The target is an HTH hxlR-type domain-containing protein from Bacteroidota: MKTTISCPLHYTMSLIGTKWKPLVLFHLLDGPLRSGVLQKKVPEISNKMFTQTVRELEKDGLVARKVYPVVPPKVEYKLTSRGLSLKDILKGLDQWGENDLKQ

The starting binder is a nanobody: QVQLQESGGGLVQPGGSLRLSCAASGSIFGIFVAGWYRQAPGKQREPVAISDDPDRTEYAEPVKGRFTISRDNAQNKVYLQMNSLKPEDTAVYYCWLYLEFRNTFSWGQGTQVTVSS

The predicted pose of the binder on its target:
């Protein structure tokens, strides 16, 4: 874990600055998703990397995890209030990418 | 690739206690969810208790306050302490593990608990 922050953007990237974290966060913008559904929305992610990604987002307070007491157990993820506060940033990244791909 | 073996079941009088153990062997790594379910004769399987890593537990309403799930990750064991047992608790009890890193769900052969005078 890094102990040095050089600027506010560096802090932001320490929270969401991996390949997978913004993608997971983006797909939760429309509400809670079952673990398997969420994973399928991020193609090419391995089970291990998906689990690491959602658990790190949970540890950082951006995603909430709910385990339903059923057999077999169901796991859902949703954005917290803090995670939702990134909505405009995430949509902006998506829009920038859409515009750039059209060129 | 994970094998589970339950133990600790038996015959007990109403109001008594039992402690079930579940030993897990094989390739256990990463984060896992553990739990117990039970099935009485002629009834559907029902959840009993869940332990989500690290310290979140949930209980089915009929056993709340009477049963306690715990785990020893160093020895790969899961326990169910059952107090104030009632005839309604008579069932085969199964432990299960869900290994998140492998998306793998496993359960054991079950152990009989009989609560009767």
């Amino acid at each position: 874990m890094k102990t040095t922050i050089s600027c506010p953007l560096h802090y932001t990237m320490s929270l969401i600055g991996t390949k997978w974290k913004p993608l997971v966060l983006f797909h939760l913008l429309d509400g809670p998703l079952r673990s398997g559904v969420l994973q399928k929305k991020v193609p090419e992610i391995s089970n291990k990397m998906f689990t690491q990604t959602v658990r790190e987002l949970e540890k950082d307070g951006l995603v909430a995890r709910k385990v339903y007491p059923v057999v077999p157990p169901k796991v859902e993820y949703k954005l917290t209030s803090r995670g939702l506060s990134l909505k405009d940033i995430l949509k902006g990244l998506d829009q920038w990418g859409e515009n750039d791909l059209k060129q | 690739q994970v094998q589970l073996q339950e133990s600790g079941g038996g015959l007990v009088q109403p109001g008594g206690s039992l402690r079930l153990s579940c030993a897990a062997s094989g390739s256990i790594f990463g984060i896992f969810v553990a739990g117990w379910y039970r099935q009485a004769p002629g009834k559907q399987r029902e959840p009993v208790a869940i332990s989500d890593d690290p310290d979140r537990t949930e209980y089915a309403e009929p056993v709340k306050g009477r049963f306690t799930i715990s785990r020893d990750n160093a020895q790969n064991k899961v326990y169910l302490q059952m107090n104030s047992l009632k005839p309604e608790d008579t069932a085969v009890y199964y432990c299960w593990l869900y290994l998140e890193f492998r998306n793998t769900f496993s359960w054991g052969q079950g152990t009989q608990v009989t609560v009767s005078s």

The site on the target combines helix residues, including F50, T51, V54 and R55, with strand residues R65, V67, V75 and Y77 and a proline- and valine-rich loop from P69 to P73. Numbering runs sequentially along each chain rather than by an antibody scheme.

All structures and changes in binding here come from computation, not experiment. Each round makes replacements in the parent sequence, the best nanobody so far, and they are carried forward only if they improve on it.

Q: In CDR2, D52 forms salt bridges with target R55 and R65 and rests against V67. What does D52->N do?

A: The modelled interface deteriorates, and no reliable binding pose emerges. Asparagine has nearly the same shape but no charge, so this parent sequence probably depends on those salt bridges.

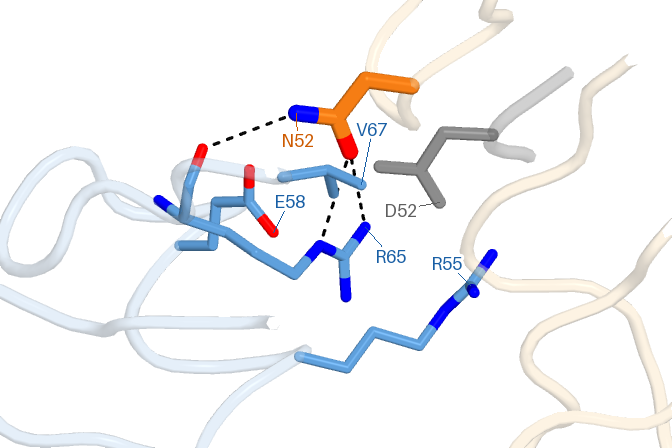
D52->N, with the old side chain in gray, the new one in orange, and target R55, E58, R65 and V67 in blue. Only one of the repeated predictions is pictured each time, with dashes for its possible hydrogen bonds; a bond that most other predictions lack is treated as absent in the text.

Q: Binder R56 pairs with target E58 but lies near R55 and R65, both salt-bridge partners of binder E100. F101 contacts target K48 and T51, and N103 grazes target N47. How does R56->Y + E100->R + F101->W + N103->L fare?

A: It is predicted to destabilize the complex, and the nanobody's placement becomes uncertain. Reversing the charge at 100 beside two target arginines is a plausible cause, though the replacements cannot be judged separately.

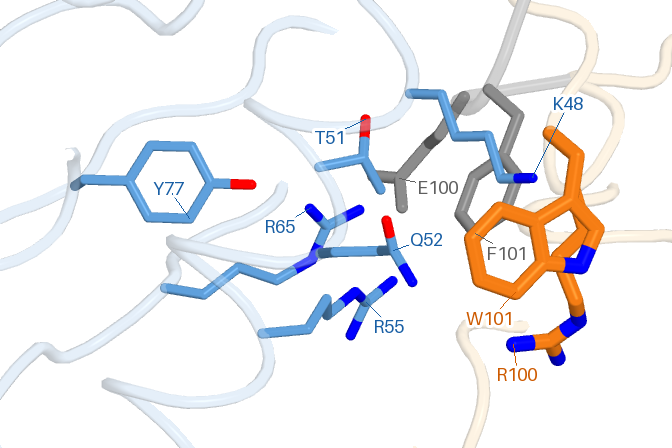
E100->R + F101->W laid onto the earlier pose, with target K48, T51, R55 and R65.

Q: What if D52->Y puts an aromatic ring where the aspartate meets target R55, R65 and V67?

A: The modelled interface deteriorates, with no dependable pose. Tyrosine, like asparagine, gives up the charge and apparently offers too little in return.

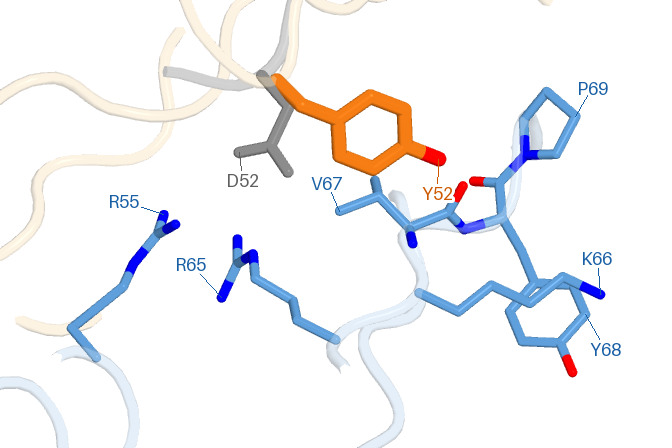
D52->Y laid onto the earlier pose, with target R55, R65, V67 and P69.

Q: V33 in CDR1 only brushes target R65. What follows from V33->W?

A: The replacement is predicted to destabilize the complex. There is no settled pose to inspect, but tryptophan may be too bulky for the space.

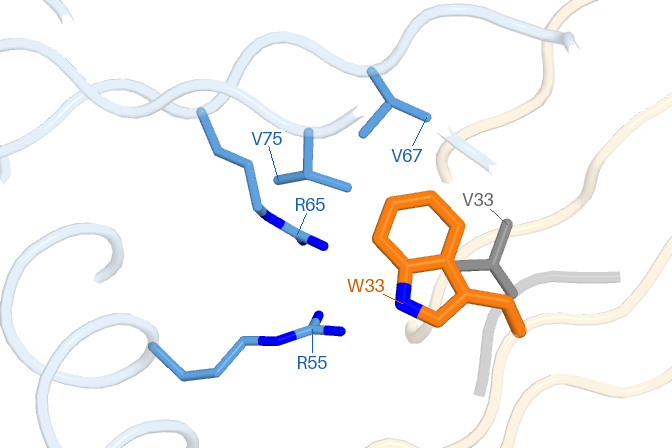
V33->W with target R55, R65, V67 and V75.

Q: I31 leans on target R55, E100 pairs with both target arginines, F101 contacts target K48 and T51, and F105 covers target P72 and P73. What about I31->R + E100->K + F101->Y + F105->L?

A: The modelled interface deteriorates and the pose is left in doubt. Added positive charge near the target's arginines may be responsible, although no replacement is tested alone.

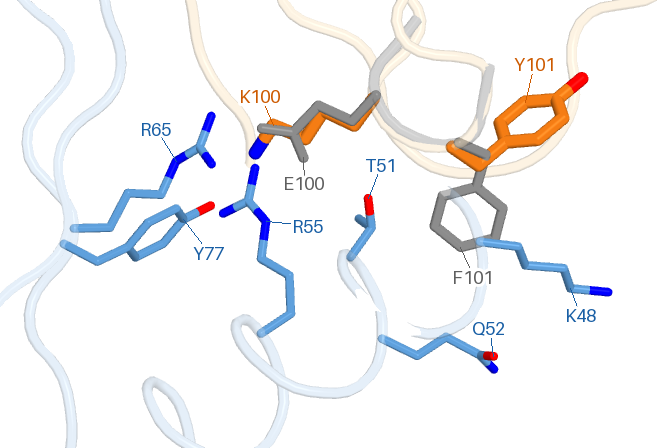
E100->K + F101->Y laid onto the earlier pose, with target K48, T51, R55 and R65.

Q: I31 and the backbone of D53 meet target R55, E100 engages target T51, R55 and R65, and N103 skims target N47. What comes of I31->W + D53->W + E100->W + N103->Q?

A: This set is predicted to destabilize the complex and yields no convincing pose. Three tryptophans may crowd the site while removing two acids from a basic neighbourhood.

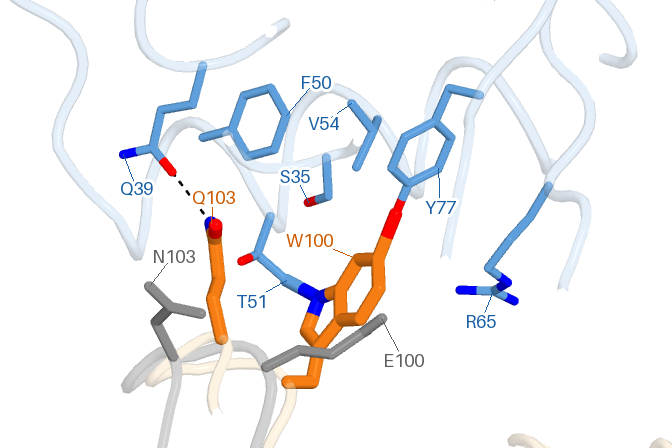
E100->W + N103->Q with target S35, Q39, F50, T51 and Y77.

Q: F32 and Y98 have no lasting contact with the target, while D52 and E100 both pair with its R55 and R65. How does F32->D + D52->Q + Y98->F + E100->L turn out?

A: The modelled interface improves greatly, and this becomes the parent sequence. The pose shifts. L100 nestles against target F50, T51, V54 and Y77, and F98 against target V75 and Y77. D32 now supplies a salt bridge to target R55, and the backbones of D32 and Q52 hydrogen-bond to target R65. The backbones of F29 and G30 also bond to target R55, which loses its contact with I31.

A likely reading is that moving negative charge to CDR1 frees CDR3 to cover a hydrophobic patch, and makes the acid at 52 dispensable. The credit belongs to the four replacements together.

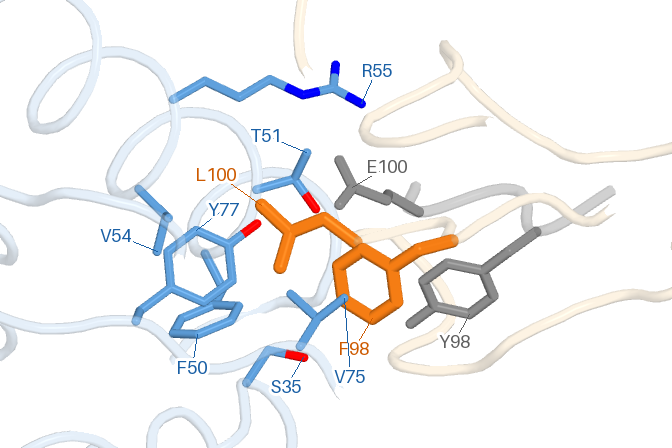
Y98->F + E100->L with target F50, T51, V54, V75 and Y77.

Q: I31 now has no persistent target contact. What is the effect of I31->A?

A: It is predicted to destabilize the complex severely. Alanine makes no steady contact either, but elsewhere F29 loses its bond to target R55, Y37 leaves target V70, and F98 leaves target Y77. Direct contacts at 31 do not explain this; isoleucine may support the shape of CDR1.

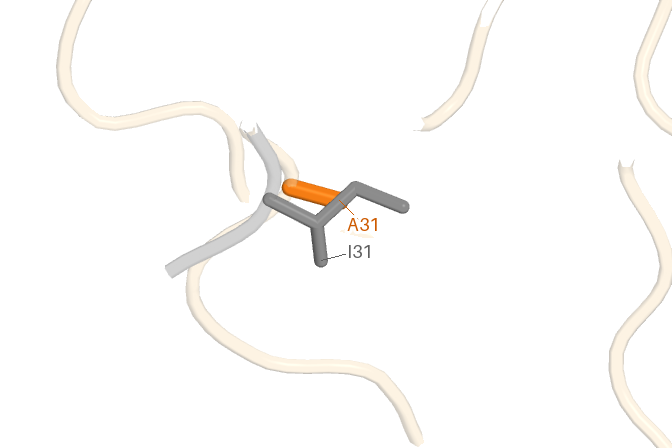
I31->A, with no target residue close enough to draw.

Q: D32 pairs with target R55, L100 covers the hydrophobic patch, N103 hydrogen-bonds to target S35 and Q39, and F105 lies along target P73, K74 and V75. What does D32->Y + L100->K + N103->S + F105->W do?

A: The modelled interface deteriorates sharply, leaving no trustworthy pose. Losing the salt bridge and placing a charge on the nonpolar patch could both contribute.

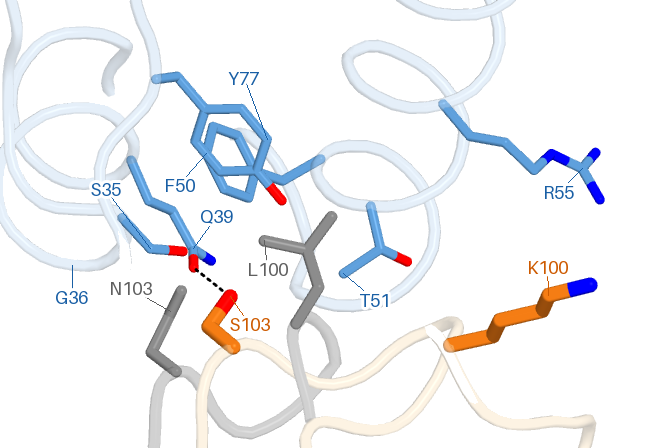
L100->K + N103->S with target S35, G36, Q39, F50, T51 and Y77.

Q: L100 sits among target F50, T51, V54 and Y77. What happens with L100->M alone?

A: It is predicted to destabilize the complex greatly, and the nanobody cannot be placed reliably. Methionine is also hydrophobic but longer and more flexible, which suggests that leucine's particular shape matters.

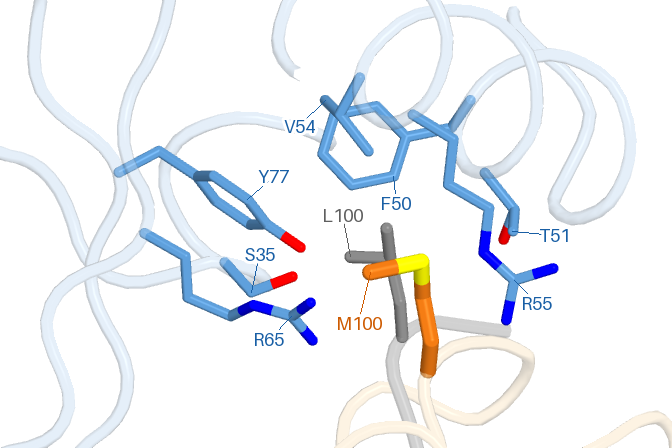
L100->M with target F50, T51, V54 and Y77.

Q: G30 bonds to target R55 through its backbone. What does adding a side chain with G30->Q bring?

A: The modelled interface deteriorates. Q30 touches and hydrogen-bonds to target R55, but F29 loses its own bond there, F98 parts from target Y77, and L100 from target F50. Glycine may allow a loop conformation that seats the rest of the interface better.

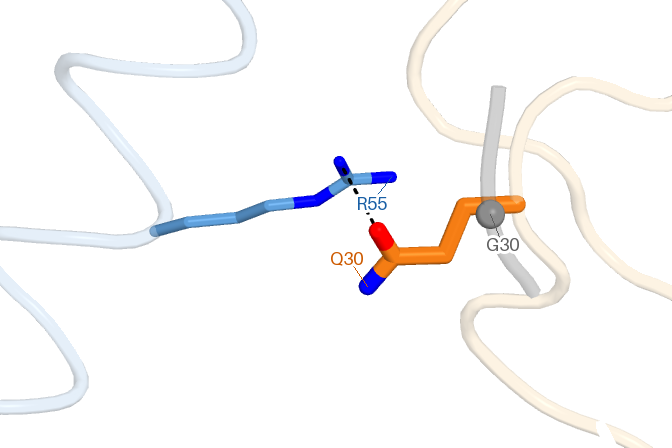
G30->Q with target R55.

Q: D53 pairs with target R65 near the like-charged E58. F98 and L100 share target Y77, and F105 spans target P73 to V75. How does D53->N + F98->Y + L100->T + F105->H compare?

A: It is predicted to destabilize the complex heavily. Y98 gains a hydrogen bond to target S35 and T100 one to target Y77, while D32 picks up a salt bridge to target R65. However, 98 and 100 no longer pack against target Y77 or V54, and N53 and H105 make only glancing contact. The new polar bonds seem a poor exchange for nonpolar coverage.

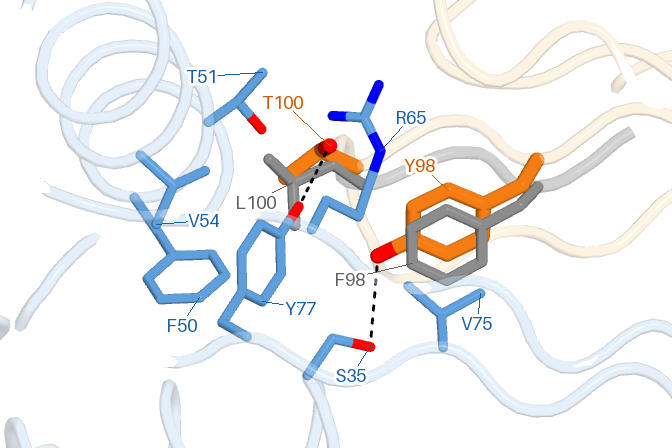
F98->Y + L100->T with target S35, F50, T51, V75 and Y77.

Q: G30 and D32 hold target R55, L100 occupies the patch, and F101 rests on target N47 and K48. What results from G30->L + D32->I + L100->Y + F101->H?

A: The modelled interface deteriorates badly, with no clear pose. The set may disturb both the grip on target R55 and the fit at the patch, but the individual costs are unknown.

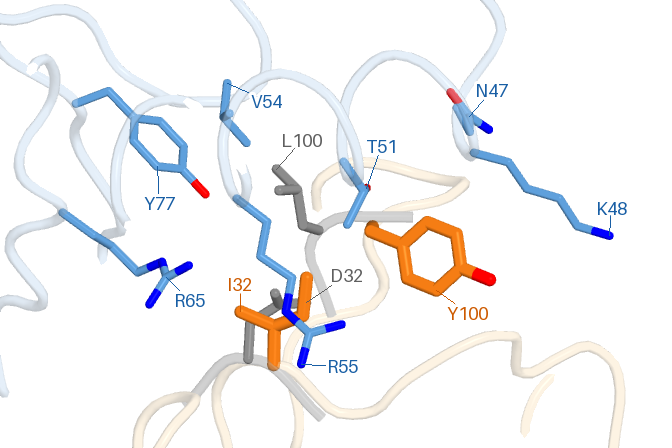
D32->I + L100->Y with target T51, V54, R55, R65 and Y77.

Q: F105 contacts target P73, K74 and V75. What about F105->V by itself?

A: It is predicted to stabilize the complex and joins the parent sequence. V105 touches only target P73, and framework R45 leaves target V71, but the backbone of F101 gains a hydrogen bond to target T51. The smaller side chain may let CDR3 settle more favorably.

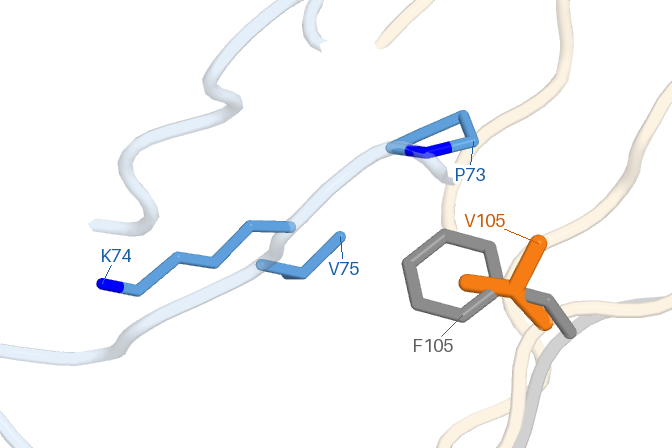
F105->V with target P73, K74 and V75.

Q: The ring of F98 lies against target V75 and Y77. How does F98->L fare?

A: The modelled interface deteriorates steeply, and no firm pose is found. Leucine stays nonpolar but probably lacks the reach and flat face of the ring.

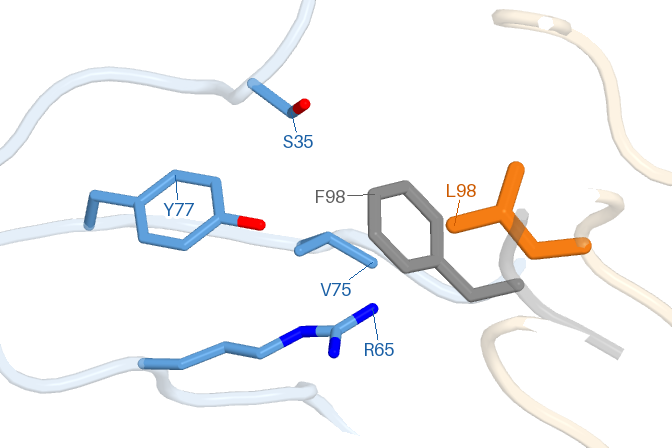
F98->L with target S35, R65, V75 and Y77.

Q: F29 contacts target K48 and T51 and, like D32, bonds to target R55. F98 and L100 cover the surface around target Y77. What does F29->Q + D32->W + F98->Y + L100->I do?

A: The combination is predicted to destabilize the complex strongly, and its pose is unresolved. Removing the acid at 32 and reshaping the nonpolar contacts are both plausible causes.

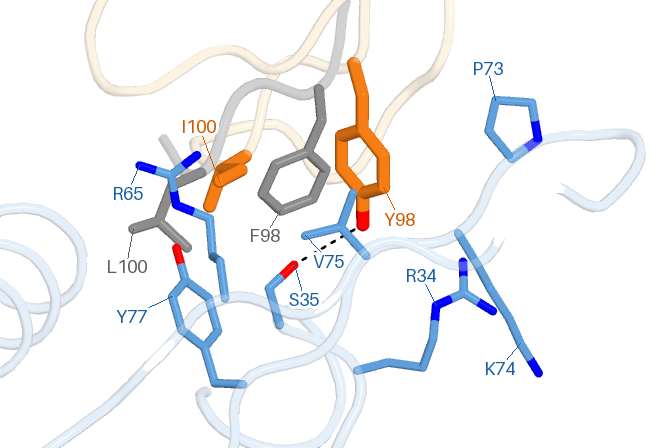
F98->Y + L100->I with target S35, R65, V75 and Y77.

The best design overall carries F32->D + D52->Q + Y98->F + E100->L + F105->V: QVQLQESGGGLVQPGGSLRLSCAASGSIFGIDVAGWYRQAPGKQREPVAISQDPDRTEYAEPVKGRFTISRDNAQNKVYLQMNSLKPEDTAVYYCWLFLLFRNTVSWGQGTQVTVSS

Its interface is modelled with confidence and improves greatly on that of the starting nanobody.

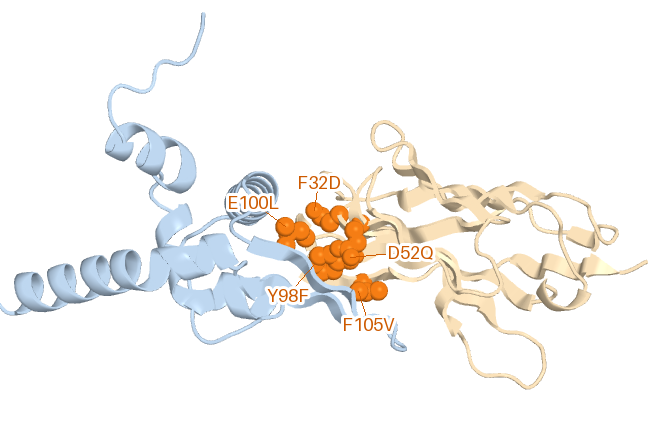
The final complex, with the target in pale blue, the binder in pale orange, and side chains that differ from the start as orange spheres.

Q: What does this target want from a binder?

A: The predictions favor closely fitted nonpolar side chains in CDR3: leucine at 100 against target F50, T51, V54 and Y77, and phenylalanine at 98 against target V75 and Y77. At 105, beside target P73, compact valine is preferred to phenylalanine.

Around this core, they favor polar partners for the target's arginines. Binder D32 and the backbones of F29 and G30 hold target R55, while binder Q52 and D53 engage target R65. In the final model, N103 also bonds to target S35 and Q39, and binder Y37, P47, W96 and W107 cover the target's proline-rich loop.

They argue against positive charge at 100, trading the nonpolar core for hydrogen bonds, and removing an acid near the target's arginines without supplying another. Even conservative replacements such as L100->M and F98->L are predicted to be costly, and G30 and I31 are best kept although neither has a steady side-chain contact with the target.